# An antibody Fv against a Cro/CI family transcriptional regulator

The starting design is an antibody Fv that sits on its target, a Cro/CI family transcriptional regulator, mainly through its heavy-chain loops. All structures and binding outcomes here come from computation, and none has been measured.

Target sequence: MTQRLKLKDYADRFGQTKAASDLGVYQSAIFKAINSKRNITVTVHEDGSVSAEELKPFPSNRRDSQAA

Starting design: VH: QVQLVQSGAEVKKPGSSVKVSCKASGGTLHYNIVHWVRQAPGQGLEWIGRIFQEFGWINYNQKFKGRATITADKSTSTAYMELSSLRSEDTAVYYCARIESLRGGTFGYWGQGTLVTVSS VL: QIQLTQSPSSLSASVGDRVTITCSASSSVKRIYWYQQKPGKAPKAWIYYTDKLESGVPSRFSGSGSGTDYTLTISSLQPEDFATYYCQQREGATWTFGGGTKVEIK

Predicted structure:
Amino acid sequence: MTQRLKLKDYADRFGQTKAASDLGVYQSAIFKAINSKRNITVTVHEDGSVSAEELKPFPSNRRDSQAA
Amino acid sequence: QVQLVQSGAEVKKPGSSVKVSCKASGGTLHYNIVHWVRQAPGQGLEWIGRIFQEFGWINYNQKFKGRATITADKSTSTAYMELSSLRSEDTAVYYCARIESLRGGTFGYWGQGTLVTVSS
Amino acid sequence: QIQLTQSPSSLSASVGDRVTITCSASSSVKRIYWYQQKPGKAPKAWIYYTDKLESGVPSRFSGSGSGTDYTLTISSLQPEDFATYYCQQREGATWTFGGGTKVEIK
Repeated sequence: MTQRLKLKDYADRFGQTKAASDLGVYQSAIFKAINSKRNITVTVHEDGSVSAEELKPFPSNRRDSQAA
Repeated sequence: QVQLVQSGAEVKKPGSSVKVSCKASGGTLHYNIVHWVRQAPGQGLEWIGRIFQEFGWINYNQKFKGRATITADKSTSTAYMELSSLRSEDTAVYYCARIESLRGGTFGYWGQGTLVTVSS
Repeated sequence: QIQLTQSPSSLSASVGDRVTITCSASSSVKRIYWYQQKPGKAPKAWIYYTDKLESGVPSRFSGSGSGTDYTLTISSLQPEDFATYYCQQREGATWTFGGGTKVEIK
């Protein structure tokens, strides 16, 4: 059985310090990702491991909004 | 720093039960998977089961079917393992261990062990 | 349930020796974990994800393998490395340990 939570929901439930430890990042990275509203889903696996993945828009750079 | 402190050694008669406790200090247990592992004298490690209290996950090694009960108390940051219908071959050191989610969920913290001796 | 067979069950070696311990799984596993245990103490996590050293583990330790066959190697044995080493697998909710390999002073 696995559990999937949005990063903000995970951090609200477990705390940002634990979320950072679980994902192997500094707490500031968690804080910034939440404040930037990045679309990150955290998965808690049955073996005790925690992973996360981010959904990003494709294409990331639209032609009409970018000069380069 | 998290430390896991287990209850003291016990001497039990065959057919009785034992309940070993494992208390976290400097942290919590309900947000992590807690495993129970035993080691008979001169023998290897044997997995008993686990609990992840926050999600209600409880699993046992089939070998201990019906004899082992793993529970936890969130308010005291304490996990318990009870083994019933004790036999002499249940004589072992019983360990609790907390899984750390980083690095594939390794056993990052171990209790000091609890010797349970079953003798007539 | 996946069985892990460690070989040898014990070995004698001198300081400076290269030591190799094997762990064979009864069916394919994705990764193996290794633990070091000294007498009278709880096991310590040593190698995770087959080949990654835990914090504080000396670089003379390495892990390798895939499928059913895995190894732990000590390139130049030191006095503090005399211990028992266990492998572990975690496929699904069922966890098993190998029988251990005791590394003894010759």

Binder residues are marked HC for the heavy chain or LC for the light chain, and numbered sequentially along each chain.

In CDR-H2, HC F55 lies against target Q3, L5, R13, F14 and V44, while HC W57 covers target M1, T2, Q3, V44 and H45. HC E54 forms a salt bridge with target R13, and HC R50 hydrogen-bonds to the backbone of target E46. On the target's helical side, HC Y31 meets R13, F14 and K18, and HC S101 hydrogen-bonds to D22. LC W95 rests on target D47.

Each mutant is compared with the reference, the best design so far.

## CDR-H2 and CDR-H1 on the strands and helices

Would you expect HC W57T to destabilise the complex? Yes, the complex is likely destabilised. The tryptophan spans the target's N-terminus and the strand residues V44 and H45, whereas the threonine mutant cannot be placed reliably. A short, polar side chain presumably cannot cover the same surface. The starting design remains the reference.

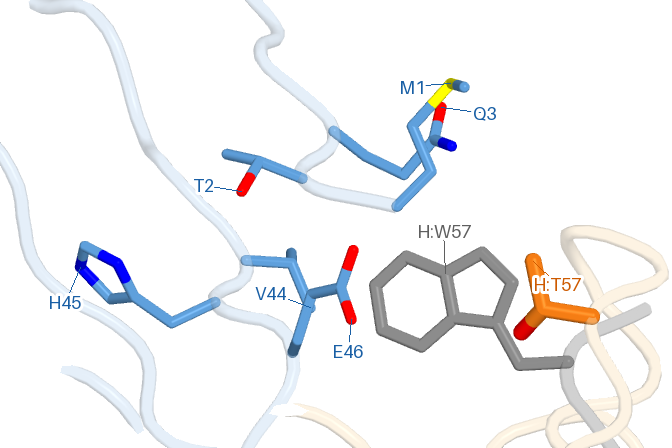
HC W57T, with the old side chain in gray, the new one in orange, and target M1, T2, Q3, V44, H45 and E46 in blue. These views use one predicted model apiece and draw its polar contacts as dashes; a bond that most other predictions lack is treated as absent in the text.

Does HC Y31L hurt or help binding? It is predicted to help greatly. Leucine keeps the tyrosine's packing against target F14 and K18 but gives up its hydrogen bond to the backbone of target R13. Elsewhere, HC L102 gains contact with target V50 and HC R103 with target G24, while HC S101 loses its hydrogen bond to target D22. A smaller nonpolar residue may fit better here and let CDR-H3 settle differently. This mutant becomes the reference.

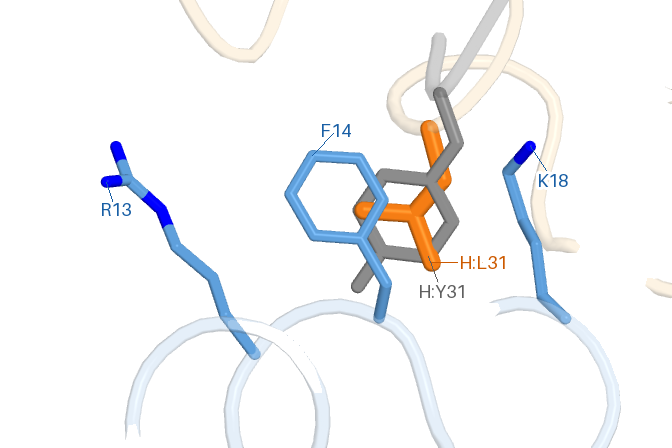
HC Y31L beside target R13, F14 and K18.

What's the likely effect of HC F52W? Likely a large loss in binding. Phenylalanine lies against target F14, but tryptophan meets target V44 and G48 instead, and HC I33 loses its packing against target G48. The larger ring system seems unable to keep the aromatic pairing, so HC F52 stays.

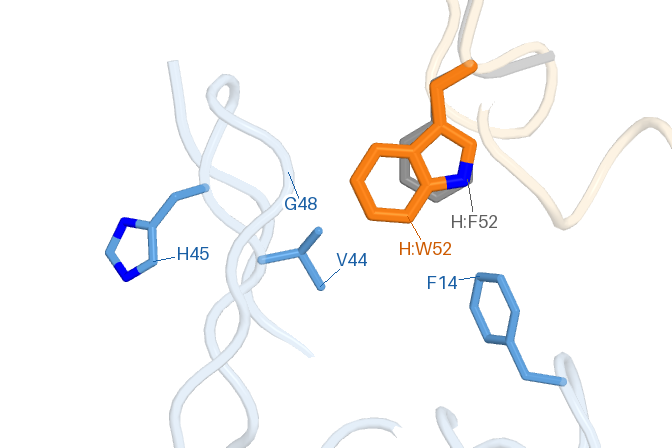
HC F52W among target F14, V44, H45 and G48.

## CDR-H3 and the target's acidic loop

After HC L102G/G105L, does the binder attach better than before? Yes, it is predicted to attach better. HC L102 had packed against target D22 and V50 and hydrogen-bonded to both through its backbone, while glycine only grazes D22. At HC 105, glycine had no lasting contact, and leucine now lies along target D47, G48 and S49. That new packing may be the reason, though this pair alone cannot show it. Both mutations pass into the reference.

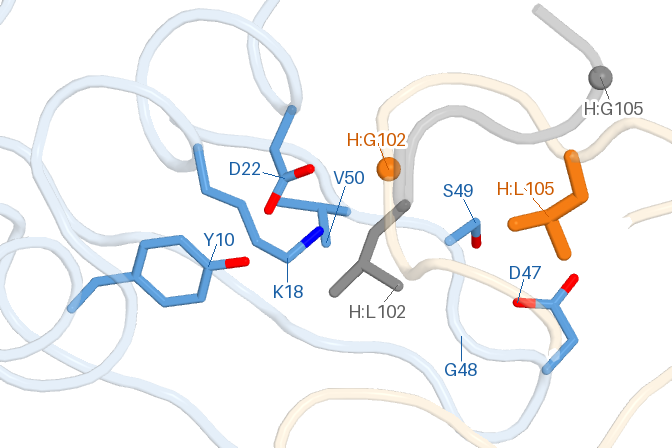
HC L102G/G105L with target K18, D22, D47, G48, S49 and V50.

Can you tell whether HC G102L improves or worsens binding? Neither; the prediction looks neutral. The restored leucine recovers its packing and backbone hydrogen bonds with target D22 and V50. HC N32 also gains a hydrogen bond to target K18, and HC R103 reaches target D22. Since either residue serves at HC 102, the preceding gain appears to belong to HC L105. The reference keeps the glycine.

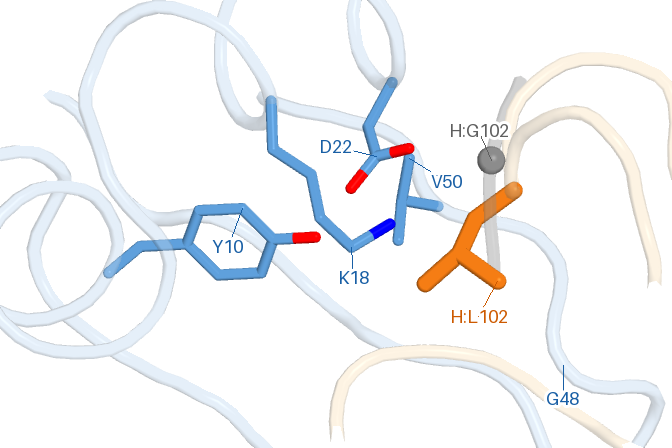
HC G102L near target Y10, K18, D22, G48 and V50.

Would you expect HC L105Y/LC A93S to destabilise the complex? Yes, it is likely destabilised severely. In the reference, HC L105 lies along target D47, G48 and S49, and LC A93 brushes target E46. The mutant has no dependable binding arrangement. Tyrosine may be too bulky for this turn of the target, but its effect cannot be separated from the serine's. Neither is kept.

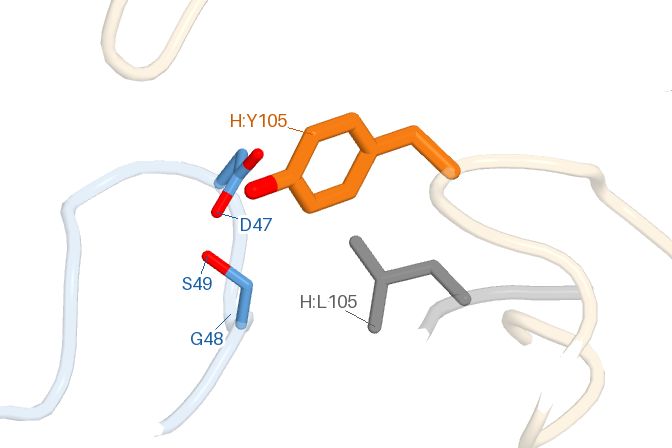
HC L105Y, with the mutant laid onto the reference pose, beside target D47, G48 and S49.

Does HC I33F hurt or help binding? It is predicted to hurt. Isoleucine only skims target D47 and G48, whereas phenylalanine packs against G48. The contacts do not explain the loss, although a rigid ring could be awkward so near the target's backbone. HC I33 stays.

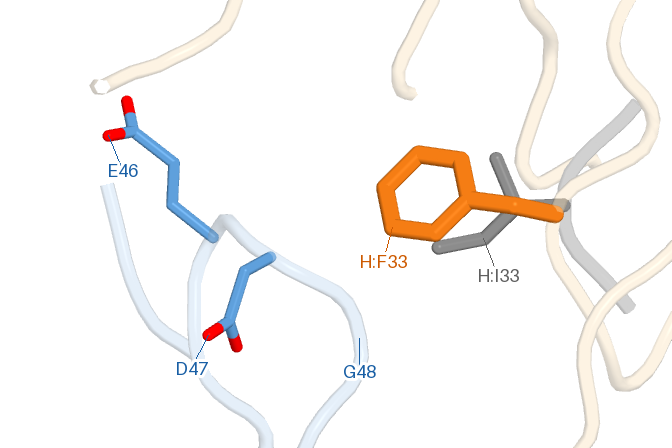
HC I33F facing target E46, D47 and G48.

## The hydrophobic patch and its rim

What's the likely effect of HC F55L? Likely a large loss in binding. Phenylalanine bridges target Q3, L5 and V44 on the strands and target R13 and F14 on a helix. With leucine, no trustworthy pose emerges. Being nonpolar is apparently not enough, and the patch probably needs the ring's size and flat face. The reference is unchanged.

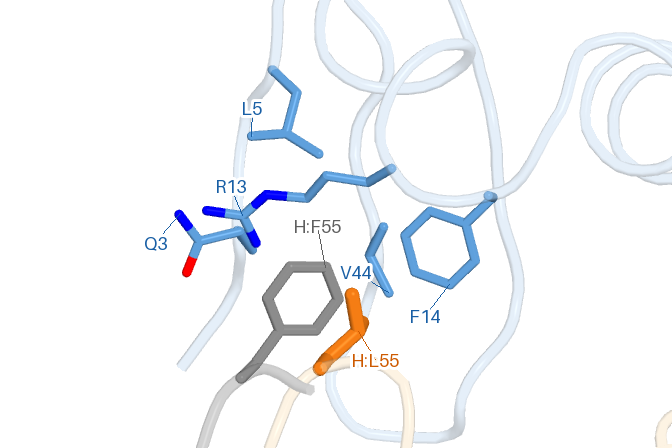
HC F55L, with the mutant laid onto the reference pose, among target Q3, L5, R13, F14 and V44.

After HC G102N, does the binder attach better? No, it is expected to attach about as before. Glycine's faint contact with target D22 gives way to a hydrogen bond from asparagine to target S21. Such a bond may do little more than replace bonds to water. The mutation is not carried forward.

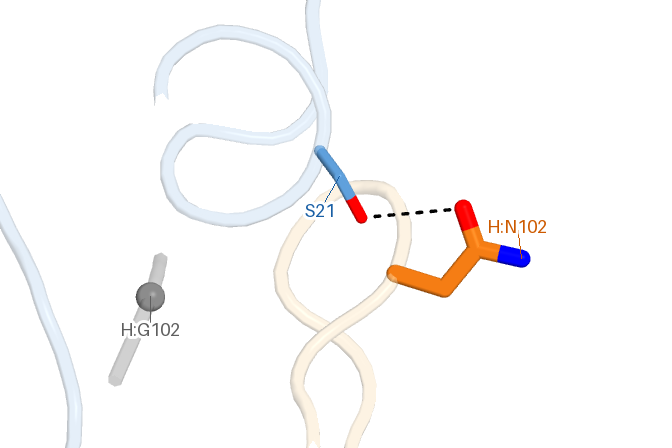
HC G102N beside target S21, with the reference binder laid onto the mutant's pose.

Can you tell whether HC I33A/F55V improves or worsens binding? It worsens predicted binding sharply. Alanine loses the isoleucine's light touch on target D47 and G48. Valine keeps only target Q3 from the phenylalanine's patch, and HC W57 trades target Q3 for E46. Uncovering target L5, F14 and V44 is a plausible cause, in line with HC F55L, but the alanine may contribute. Both mutations are dropped.

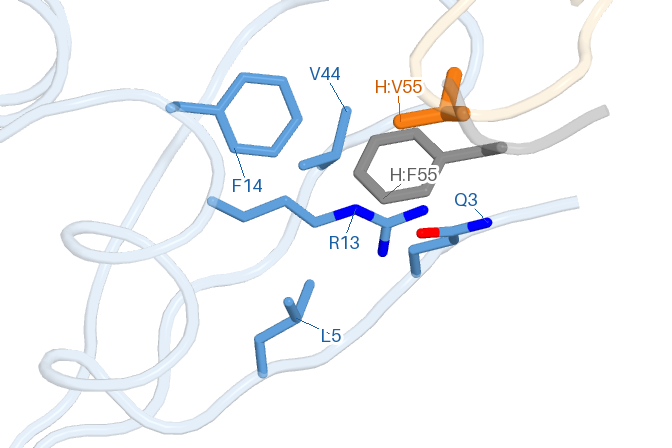
HC F55V with target Q3, L5, R13, F14 and V44.

Would you expect HC W57Q to destabilise the complex? Yes, it is likely much less stable. The indole covers target M1, T2, Q3, V44 and H45, and with glutamine the binder's position becomes uncertain. Glutamine reaches further than threonine, but a flexible amide seems no substitute for a broad ring. HC W57 stays.

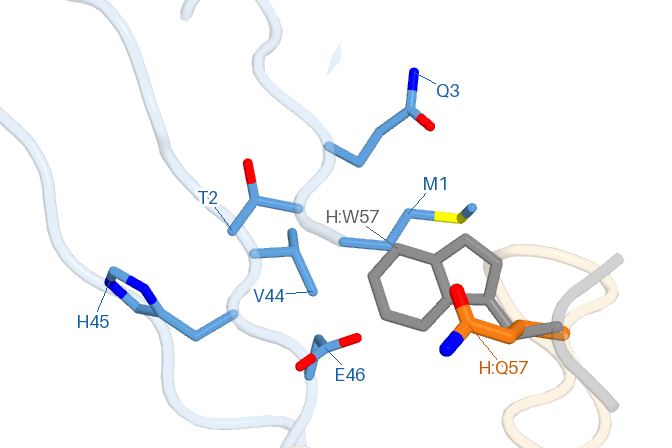
HC W57Q, with the mutant laid onto the reference pose, near target M1 to Q3 and V44 to E46.

## Around the target's E46, N-terminus and D22

Does LC A93T hurt or help binding? Neither, by the prediction. Threonine turns the alanine's glancing contact with target E46 into packing, and HC W57 also reaches that glutamate. Touching a flexible, charged loop residue may simply be worth little. The reference keeps LC A93.

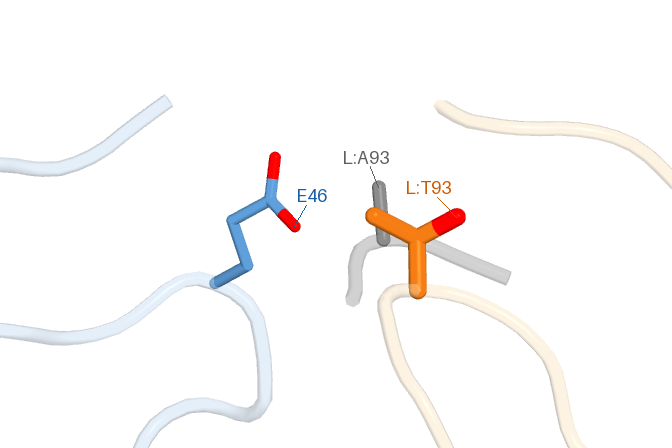
LC A93T next to target E46.

What's the likely effect of HC I33R/R103Y? Likely a large loss in binding. Beforehand, HC I33 just reaches target D47 and G48, and HC R103 has no persistent partner. The mutant cannot be positioned with confidence. Arginine might look suited to an acidic loop, yet it may be too large for HC 33, as phenylalanine may have been. The tyrosine could also be responsible, and neither is kept.

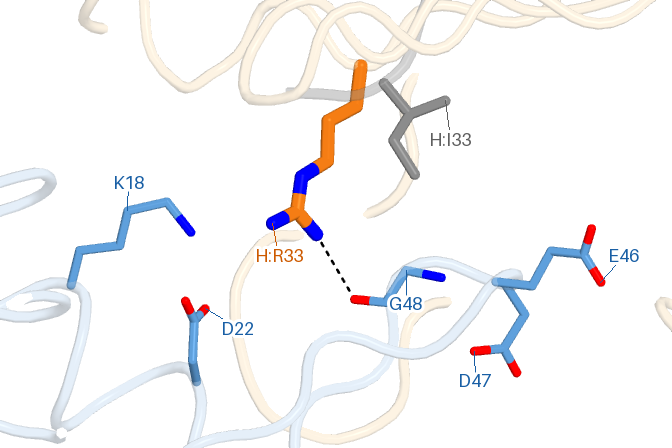
HC I33R with target K18, D22, E46, D47 and G48.

After HC W57H, does the binder attach better? No, it is predicted to attach far less well. The tryptophan's spread across the target's N-terminus, V44 and H45 gives way to an ill-defined pose. Histidine is aromatic, but probably too small and polar for this surface. The reference stands.

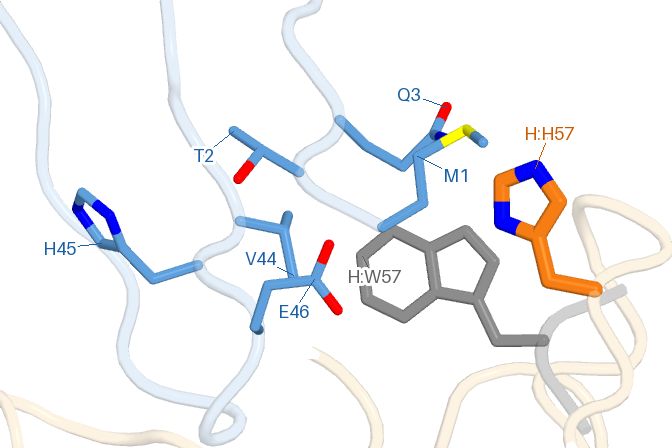
HC W57H beside target M1 to Q3 and V44 to E46.

Can you tell whether HC S101G improves or worsens binding? Neither; the computed effect looks neutral. In the reference, serine makes only marginal contact with target K18, D22, G48 and V50, and glycine is similarly loose beside target S21 and D22. There seems to be little to lose in this setting. HC S101 is retained.

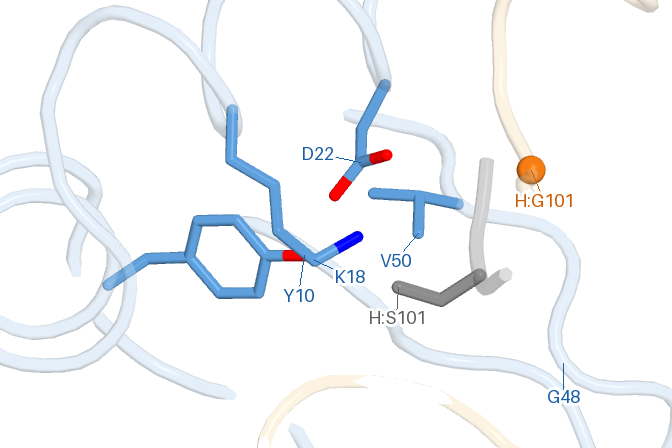
HC S101G near target Y10, K18, D22, G48 and V50.

Would you expect HC W57F to destabilise the complex? Yes, it is likely destabilised greatly. Even with a nonpolar aromatic ring, no reliable arrangement replaces the tryptophan's contacts with target M1, T2, Q3, V44 and H45. Taken with threonine, glutamine and histidine, this suggests that the site needs the full indole. HC W57 stays.

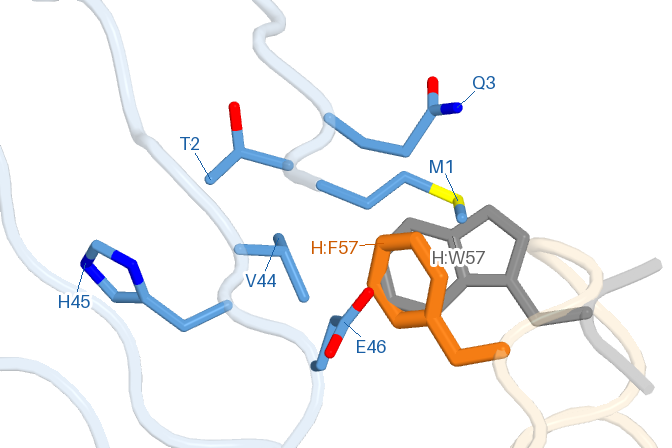
HC W57F with target M1 to Q3 and V44 to E46.

## The helical face at target K18 and D22

Does HC N32Y hurt or help binding? It is predicted to help. Asparagine has no stable contact in the reference, whereas tyrosine lies against target K18, and HC W57 gains contact with target E46. An aromatic ring suits both the hydrocarbon stem and the positive charge of lysine, which may explain the gain. This mutant becomes the reference.

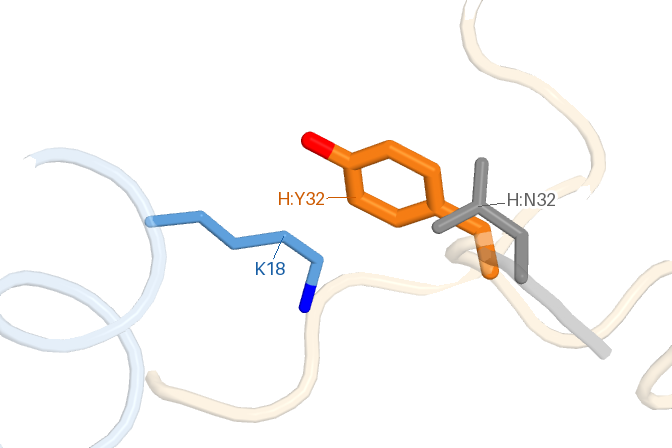
HC N32Y beside target K18.

What's the likely effect of HC G102L with HC Y32 in place? Likely no real change. Glycine skims target S21 and D22, while leucine packs against target D22 and V50 and hydrogen-bonds to D22 through its backbone. The contacts do not reveal why this again brings no benefit. HC G102 stays.

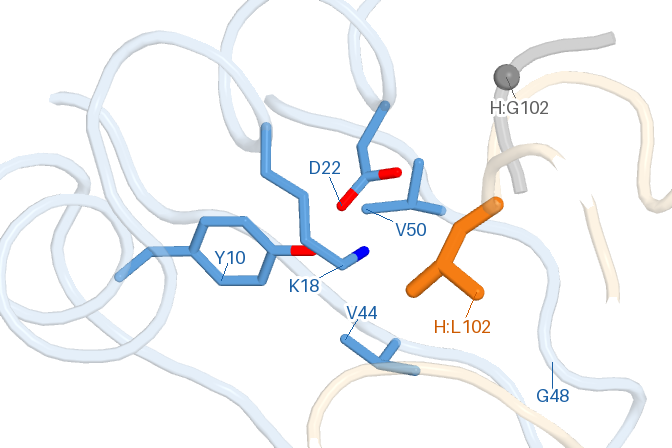
HC G102L near target Y10, K18, D22, V44, G48 and V50, with the reference binder laid onto the mutant's pose.

## The whole interface

The best design of the series carries HC Y31L/N32Y/L102G/G105L and an unchanged light chain. Its interface is modelled with confidence, and its predicted binding is far better than the starting design's.

Final design: VH: QVQLVQSGAEVKKPGSSVKVSCKASGGTLHLYIVHWVRQAPGQGLEWIGRIFQEFGWINYNQKFKGRATITADKSTSTAYMELSSLRSEDTAVYYCARIESGRGLTFGYWGQGTLVTVSS VL: QIQLTQSPSSLSASVGDRVTITCSASSSVKRIYWYQQKPGKAPKAWIYYTDKLESGVPSRFSGSGSGTDYTLTISSLQPEDFATYYCQQREGATWTFGGGTKVEIK

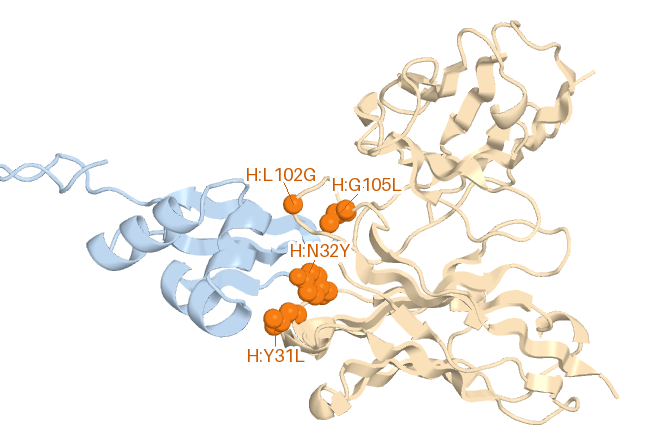
The whole final complex, with the target in pale blue, the binder in pale orange and the side chains that differ from the start as orange spheres.

So what does this target want from a binder? The predictions favor an aromatic core in CDR-H2: tryptophan at HC 57 across the target's N-terminus, V44 and H45, phenylalanine at HC 55 on target L5, F14 and V44, and phenylalanine at HC 52 against target F14. The salt bridge from HC E54 to target R13 and the hydrogen bond from HC R50 to the backbone of target E46 accompany this core, though no mutant tests them.

Around the core, the predictions favor leucine at HC 31 on target F14 and K18, tyrosine at HC 32 on target K18, and leucine at HC 105 along target D47 and S49. They are largely indifferent to the single mutations tried at HC 101, HC 102 and LC 93, even those that add contacts.

They argue against shrinking HC W57 or HC F55, and against enlarging HC F52 or HC I33. Tyrosine at HC 105 and arginine at HC 33 also deserve caution, although each appears only alongside another mutation.